Researcher: The target is S23 ribosomal protein: MKILRFEDIVSWQKSRYLTREIYMLFRSNRDFGFRDQIQRACVSIMNNIAEGFERKGNKEFKNFLFIAKGSCAEVRSMLYLAFDLNYISQSSLNNELIPMTEEISRLLSGLIKTL

The starting nanobody is: QVQLVESGGGLVQPGGSLRLSCAASGFLFRMSDMNWVRQPPGKGLEWVSGIDIINGETTYADSVEGRFTIIRDNDKKMVYLQMTSLKTEDTAVYYCAKDGNQGVVTDRLLQLEISEGQGTQVTVSS

Modeller: Every structure and outcome here reflects a computed view of the interface rather than a laboratory measurement.

Researcher: Numbering each chain sequentially, the first mutation is S32D, at a binder serine that grazes target K14. What happens?

Modeller: The variant is predicted to bind more weakly than the start and has no reliable pose. Aspartate might suit the lysine, but nearby target E103 may repel it.

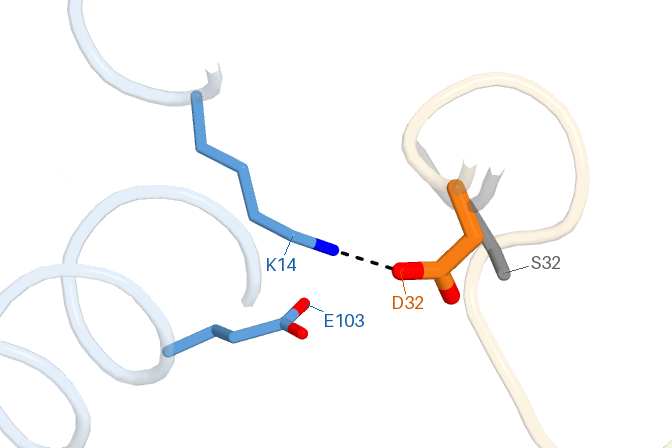
S32D beside target K14 and E103, with the old side chain gray, the new one orange and target residues blue. The close-ups each come from a single predicted structure, whose polar contacts are dashed; the text goes by what most predictions agree on, which may be fewer bonds.

Researcher: What about R30F? The arginine hydrogen-bonds to target Y17 and forms salt bridges with E21 and E96.

Modeller: Predicted binding is weaker, so the start remains the current lead. No dependable pose emerges; perhaps a rigid ring fits poorly beside those acidic residues.

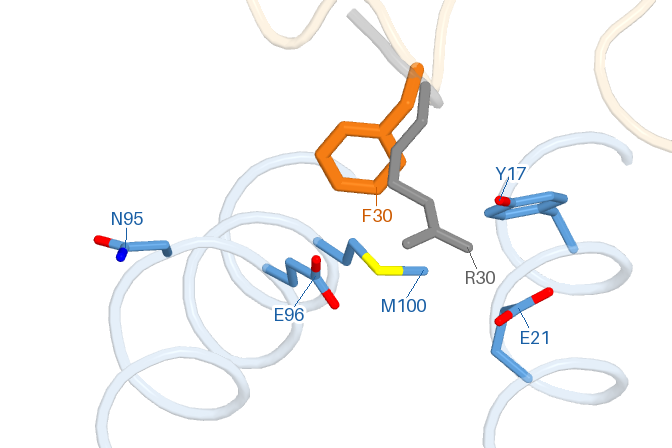
R30F with target Y17, E21, E96 and M100.

Researcher: Next come I54F and G103F together. Binder I54 rests on target R16 and Y17, while G103 shares a backbone hydrogen bond with target V10.

Modeller: This variant is predicted to bind more tightly and becomes the current lead. F54 keeps its neighbours and adds packing and a backbone hydrogen bond with target R20. F103 retains the V10 bond and lies against target L107, G110 and T114. Both rings probably bury more helix surface, though neither can be credited alone.

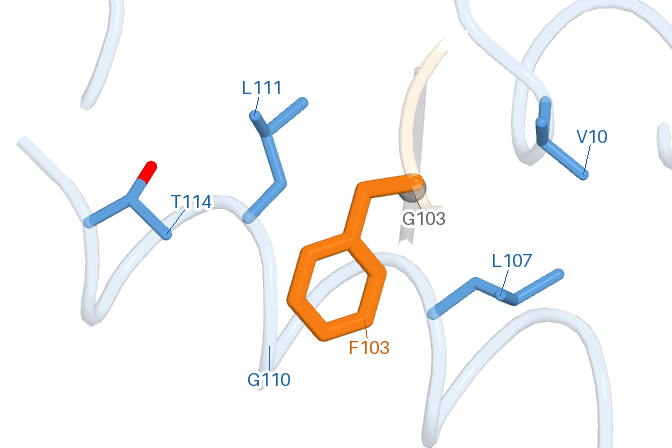
G103F with target V10, L107, G110 and T114.

Researcher: And F103L, replacing the ring that lies on target L107, G110 and T114?

Modeller: Much weaker binding is predicted, with no trustworthy placement. Leucine is hydrophobic too, so shape probably matters: a broad ring may better cover the space over target G110, which has no side chain.

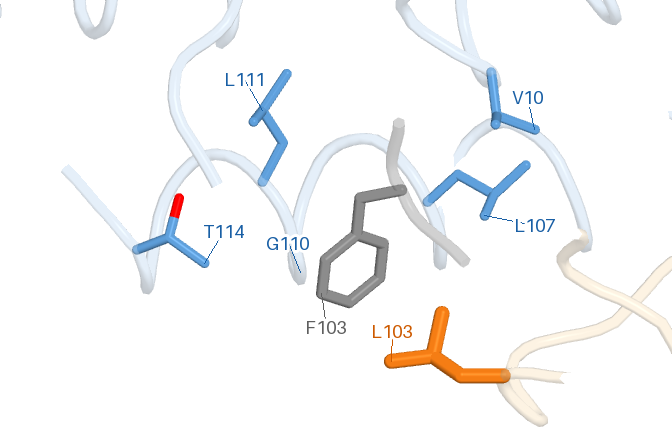
F103L laid onto the earlier design's pose, with target V10, L107, G110 and T114.

Researcher: L28V shortens a binder side chain touching target P99 and M100. How does it fare?

Modeller: It is expected to bind more tightly, and V28 is carried forward. Valine touches the same residues, while binder R30 gains a backbone hydrogen bond to target Y17 and binder D99 sits near the like-charged target E103. A smaller residue may seat the loop better, but the contacts give no clear explanation.

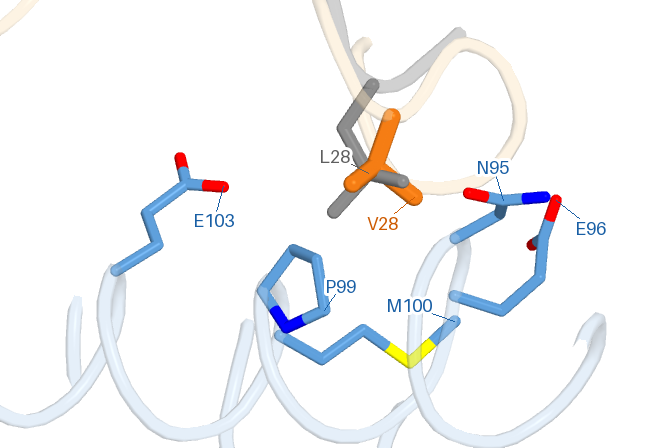
L28V with target E96, P99 and M100.

Researcher: Suppose S32D is paired with N55S. The original residues only brush target K14 and R20, respectively.

Modeller: The pair is predicted to bind far more weakly than the current lead, and its pose is uncertain. S32D was unfavourable alone and probably contributes; the share of N55S is unknown.

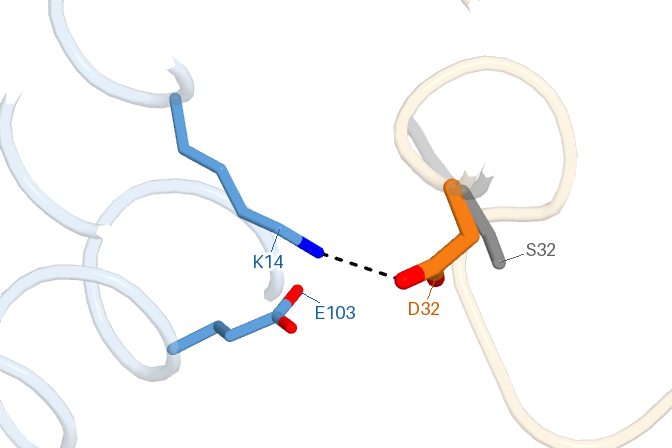
S32D with target K14 and E103.

Researcher: What of F54Q with V104N? F54 covers target R16, Y17 and R20, and V104 meets target M1, I3 and D8.

Modeller: The prediction is weaker binding. Q54 only skims R16, and N104 hardly reaches M1. Binder F103 also loses its bond to target V10 and its contact with L107. Polar amides seem to replace the nonpolar packing poorly, though their effects cannot be separated.

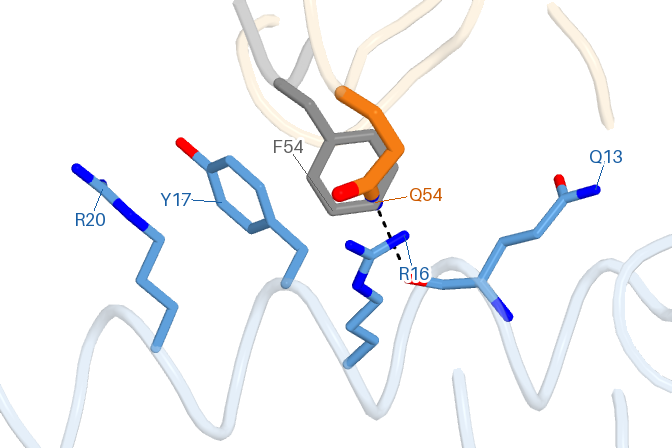
F54Q with target Q13, R16, Y17 and R20.

Researcher: And F54L alone, at that same patch of target R16, Y17 and R20?

Modeller: It is modelled as binding more weakly. Leucine keeps R16 and Y17 but misses R20, and binder F103 leaves target L107. A new salt bridge from binder K98 to target E103 apparently does not compensate. The ring's reach along the arginine side chains is probably what helps.

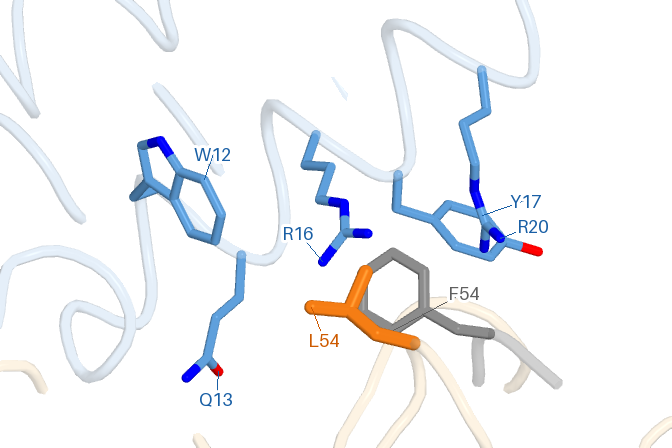
F54L with target R16, Y17 and R20.

Researcher: The next variant combines I53T and N101D. I53 leans on target Y17, and N101 lightly touches target L107.

Modeller: Predicted binding is far weaker, with no settled pose. Threonine offers the tyrosine less nonpolar surface, and aspartate brings a charge near a leucine. Either or both could be responsible.

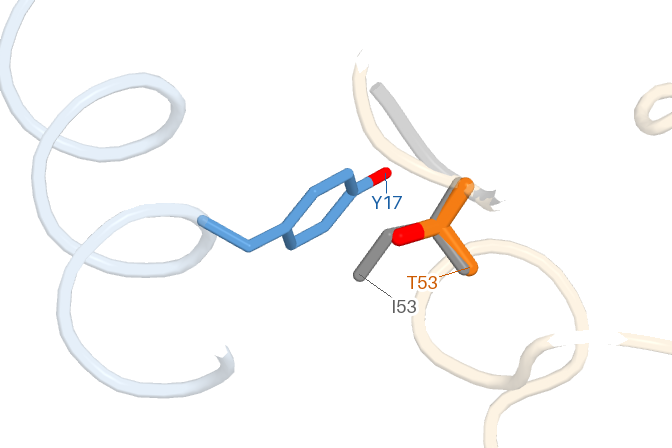
I53T with target Y17.

Researcher: How about I53W, changing only that isoleucine against target Y17?

Modeller: This one is expected to bind much more weakly. It cannot be placed reliably, so contacts offer no explanation, but tryptophan may be too bulky for the space.

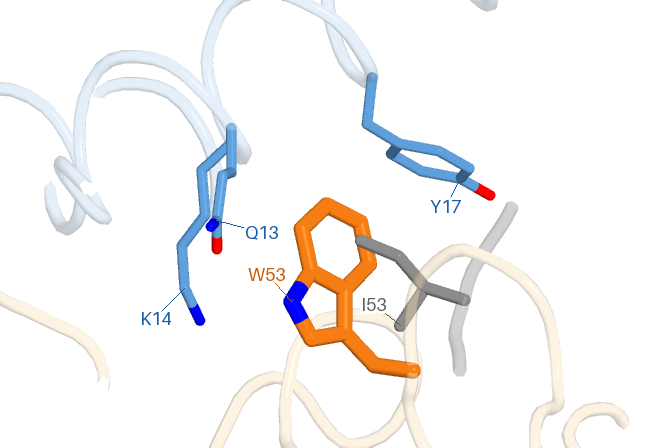
I53W with target Q13, K14 and Y17.

Researcher: And I53F, at the same contact with target Y17?

Modeller: Tighter binding is predicted, making this the current lead. F53 spans target Q13, K14 and Y17, and binder N55 gains a hydrogen bond to target R20, although binder V28 and R30 give up some contact. A single ring plausibly fills room that isoleucine leaves empty and tryptophan overfills.

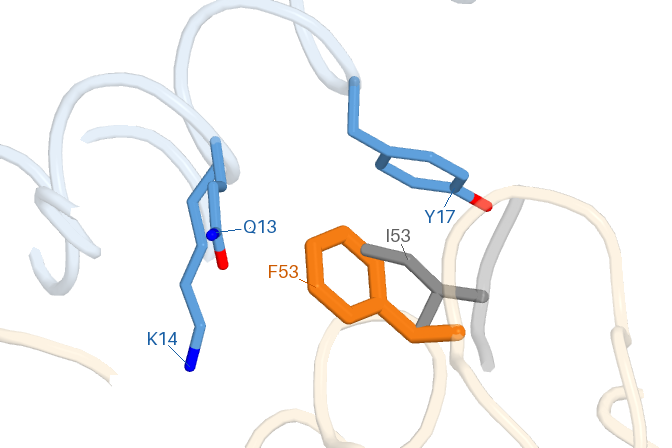
I53F with target Q13, K14 and Y17.

Researcher: Now V28I with F103E. V28 touches target P99, while F103 bonds to the backbone of target V10 and covers L107, G110, L111 and T114.

Modeller: Together they are predicted to bind much more weakly. I28 adds target M100. The binder's new glutamate hydrogen-bonds to target V10 and S11 and still meets L107 and L111, but leaves G110 and T114. Binder V104 and V105 lose their hold on target D8. Putting a charge on a largely nonpolar patch is the likely cost, though I28 may contribute.

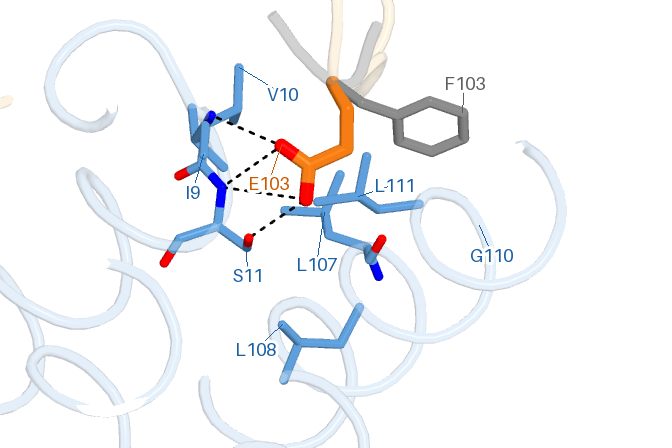
F103E with target V10, S11, L107 and L111.

Researcher: Binder V105 makes a backbone-to-backbone hydrogen bond with target D8. What does V105W do?

Modeller: It weakens predicted binding. The pose shifts, with W105 against target M1. Binder F54 and N55 lose their hydrogen bonds to target R20, and F103 loses its bond to target V10. Accommodating the large ring seems to pull other contacts out of line.

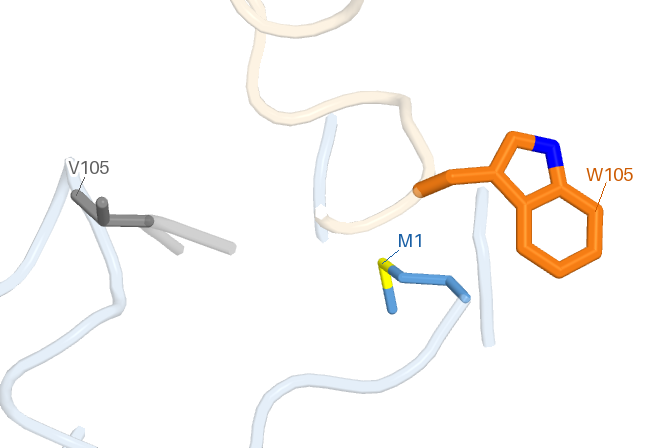
V105W with target M1, the old binder laid onto the new pose.

Researcher: What about V28K, where the valine sits against target P99?

Modeller: The variant is computed to bind far more weakly and lacks a credible pose. Despite acidic target residues nearby, a long, charged side chain probably suits this small nonpolar contact poorly.

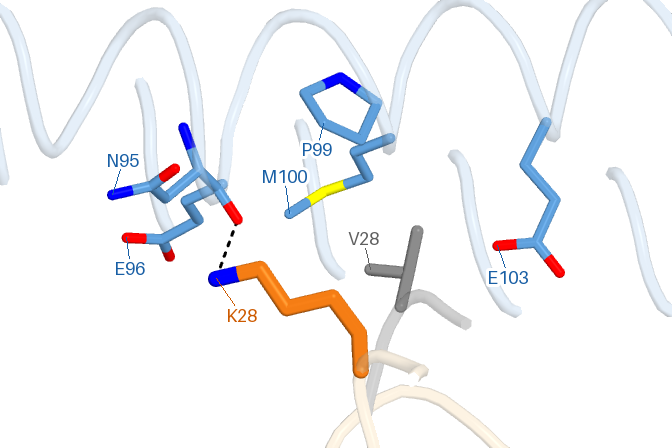
V28K with target E96, P99, M100 and E103.

Researcher: F53Y adds a hydroxyl to the ring touching target Q13, K14 and Y17. What follows?

Modeller: Predicted binding is about the same, so F53 stays. Tyrosine keeps K14 and Y17 but not Q13. Binder D99 loses its salt bridge to target K14, while binder V28 reaches target E103. The six-membered ring seems to be what counts.

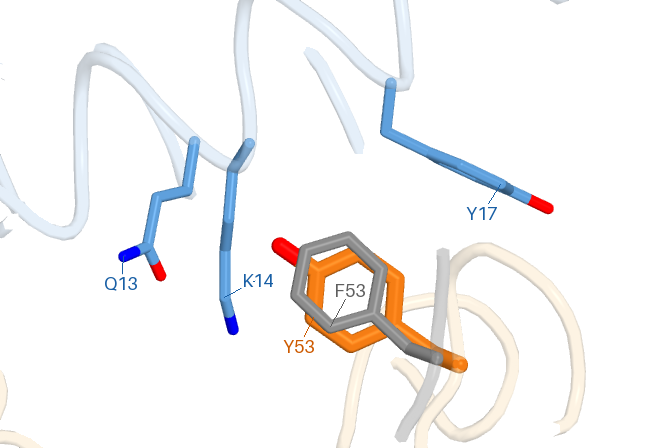
F53Y with target Q13, K14 and Y17.

Researcher: And R30L? That arginine hydrogen-bonds to target Y17 and pairs with E21 and E96.

Modeller: Expected binding is essentially unchanged, and the current lead keeps R30. Leucine lies against target E96 and M100, so packing may make up for the lost polar bonds. This suggests that R30F suffered from its shape more than from losing the charge.

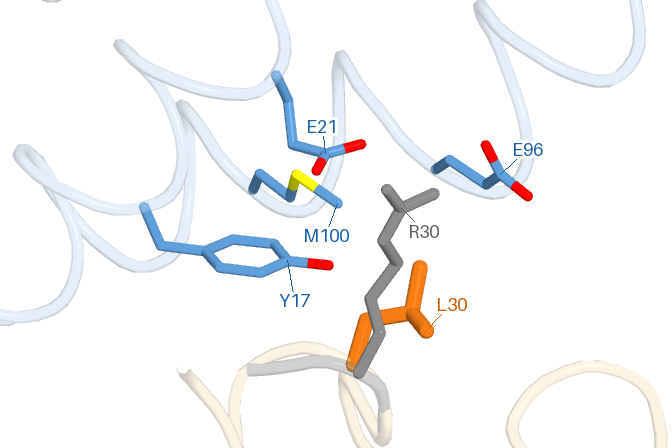
R30L with target Y17, E21, E96 and M100.

Researcher: Take F53M with F54V. F53 contacts target Q13, K14 and Y17; F54 contacts R16, Y17 and R20, with a backbone hydrogen bond to R20.

Modeller: Binding is predicted to be much weaker. Methionine keeps the same partners, but valine retains only the backbone bond. Binder N55 loses its bond to target R20, and binder V104 leaves target D8. Lost packing at 54 would agree with F54L, though methionine may also play a part.

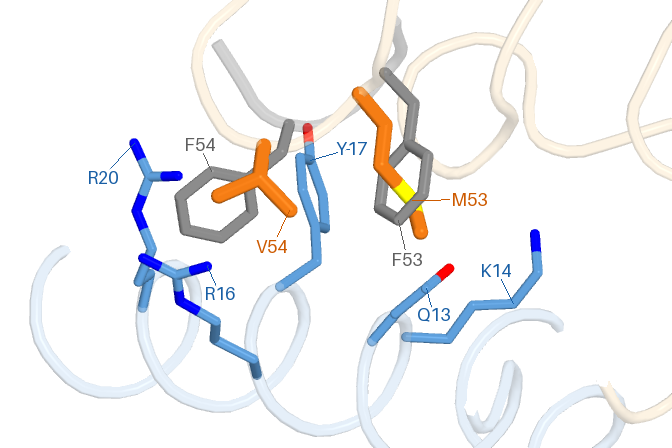
F53M and F54V with target Q13, K14, R16, Y17 and R20.

Researcher: What does V28W do at the contact with target P99?

Modeller: It is predicted to bind far more weakly, without a well-defined pose. Crowding is a plausible cause, consistent with valine outranking leucine here.

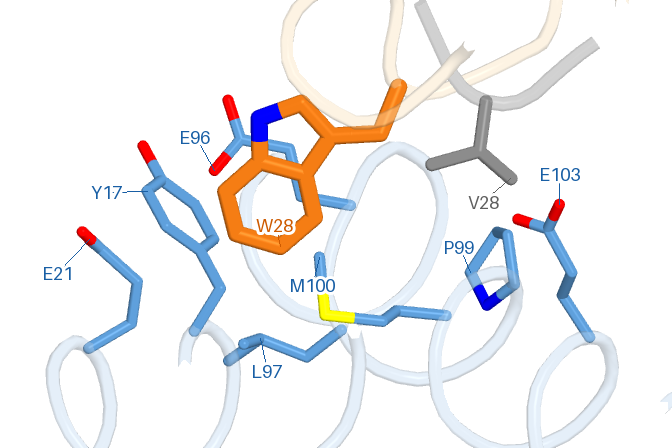
V28W with target E96, P99, M100 and E103.

Researcher: Which design comes out best overall?

Modeller: The one carrying L28V, I53F, I54F and G103F. It is predicted to bind far more tightly than the start, with moderate confidence in the modelled interface. Its sequence is: QVQLVESGGGLVQPGGSLRLSCAASGFVFRMSDMNWVRQPPGKGLEWVSGIDFFNGETTYADSVEGRFTIIRDNDKKMVYLQMTSLKTEDTAVYYCAKDGNQFVVTDRLLQLEISEGQGTQVTVSS

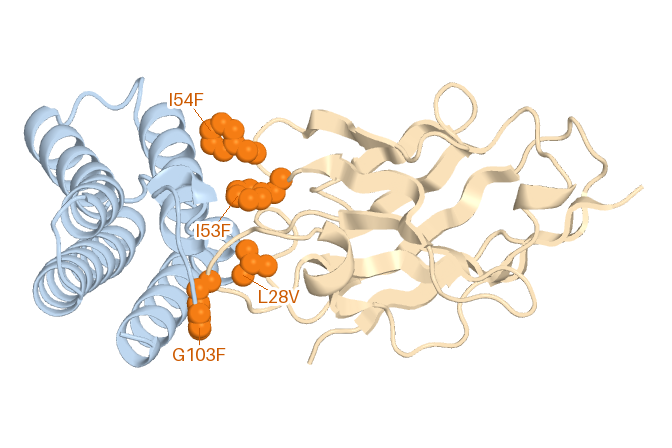
The whole final complex, with the target pale blue, the binder pale orange and side chains that differ from the start as orange spheres.

Researcher: So what does this target want from a binder?

Modeller: The predictions favour aromatic rings laid against its helices. Binder position 53 takes phenylalanine or tyrosine beside target K14 and Y17. Phenylalanine is preferred at 54, along target R16, Y17 and R20, and at 103, over target L107, G110, L111 and T114. Position 28 does best with a compact valine against target P99, while 30 accepts arginine or leucine.

Around these, the best design has binder M31 nestled among target K14, Y17, M100 and E103, binder D99 paired with K14, and binder N55 bonded to R20. The backbone at binder 103 and 105 holds target V10 and D8.

The predictions disfavour tryptophan at 28, 53 or 105, lysine at 28, phenylalanine at 30, aspartate at 32, and leucine at 54 or 103. Polar or charged replacements at 53, 54, 101, 103 and 104 also look unfavourable, although that evidence comes only from paired mutations.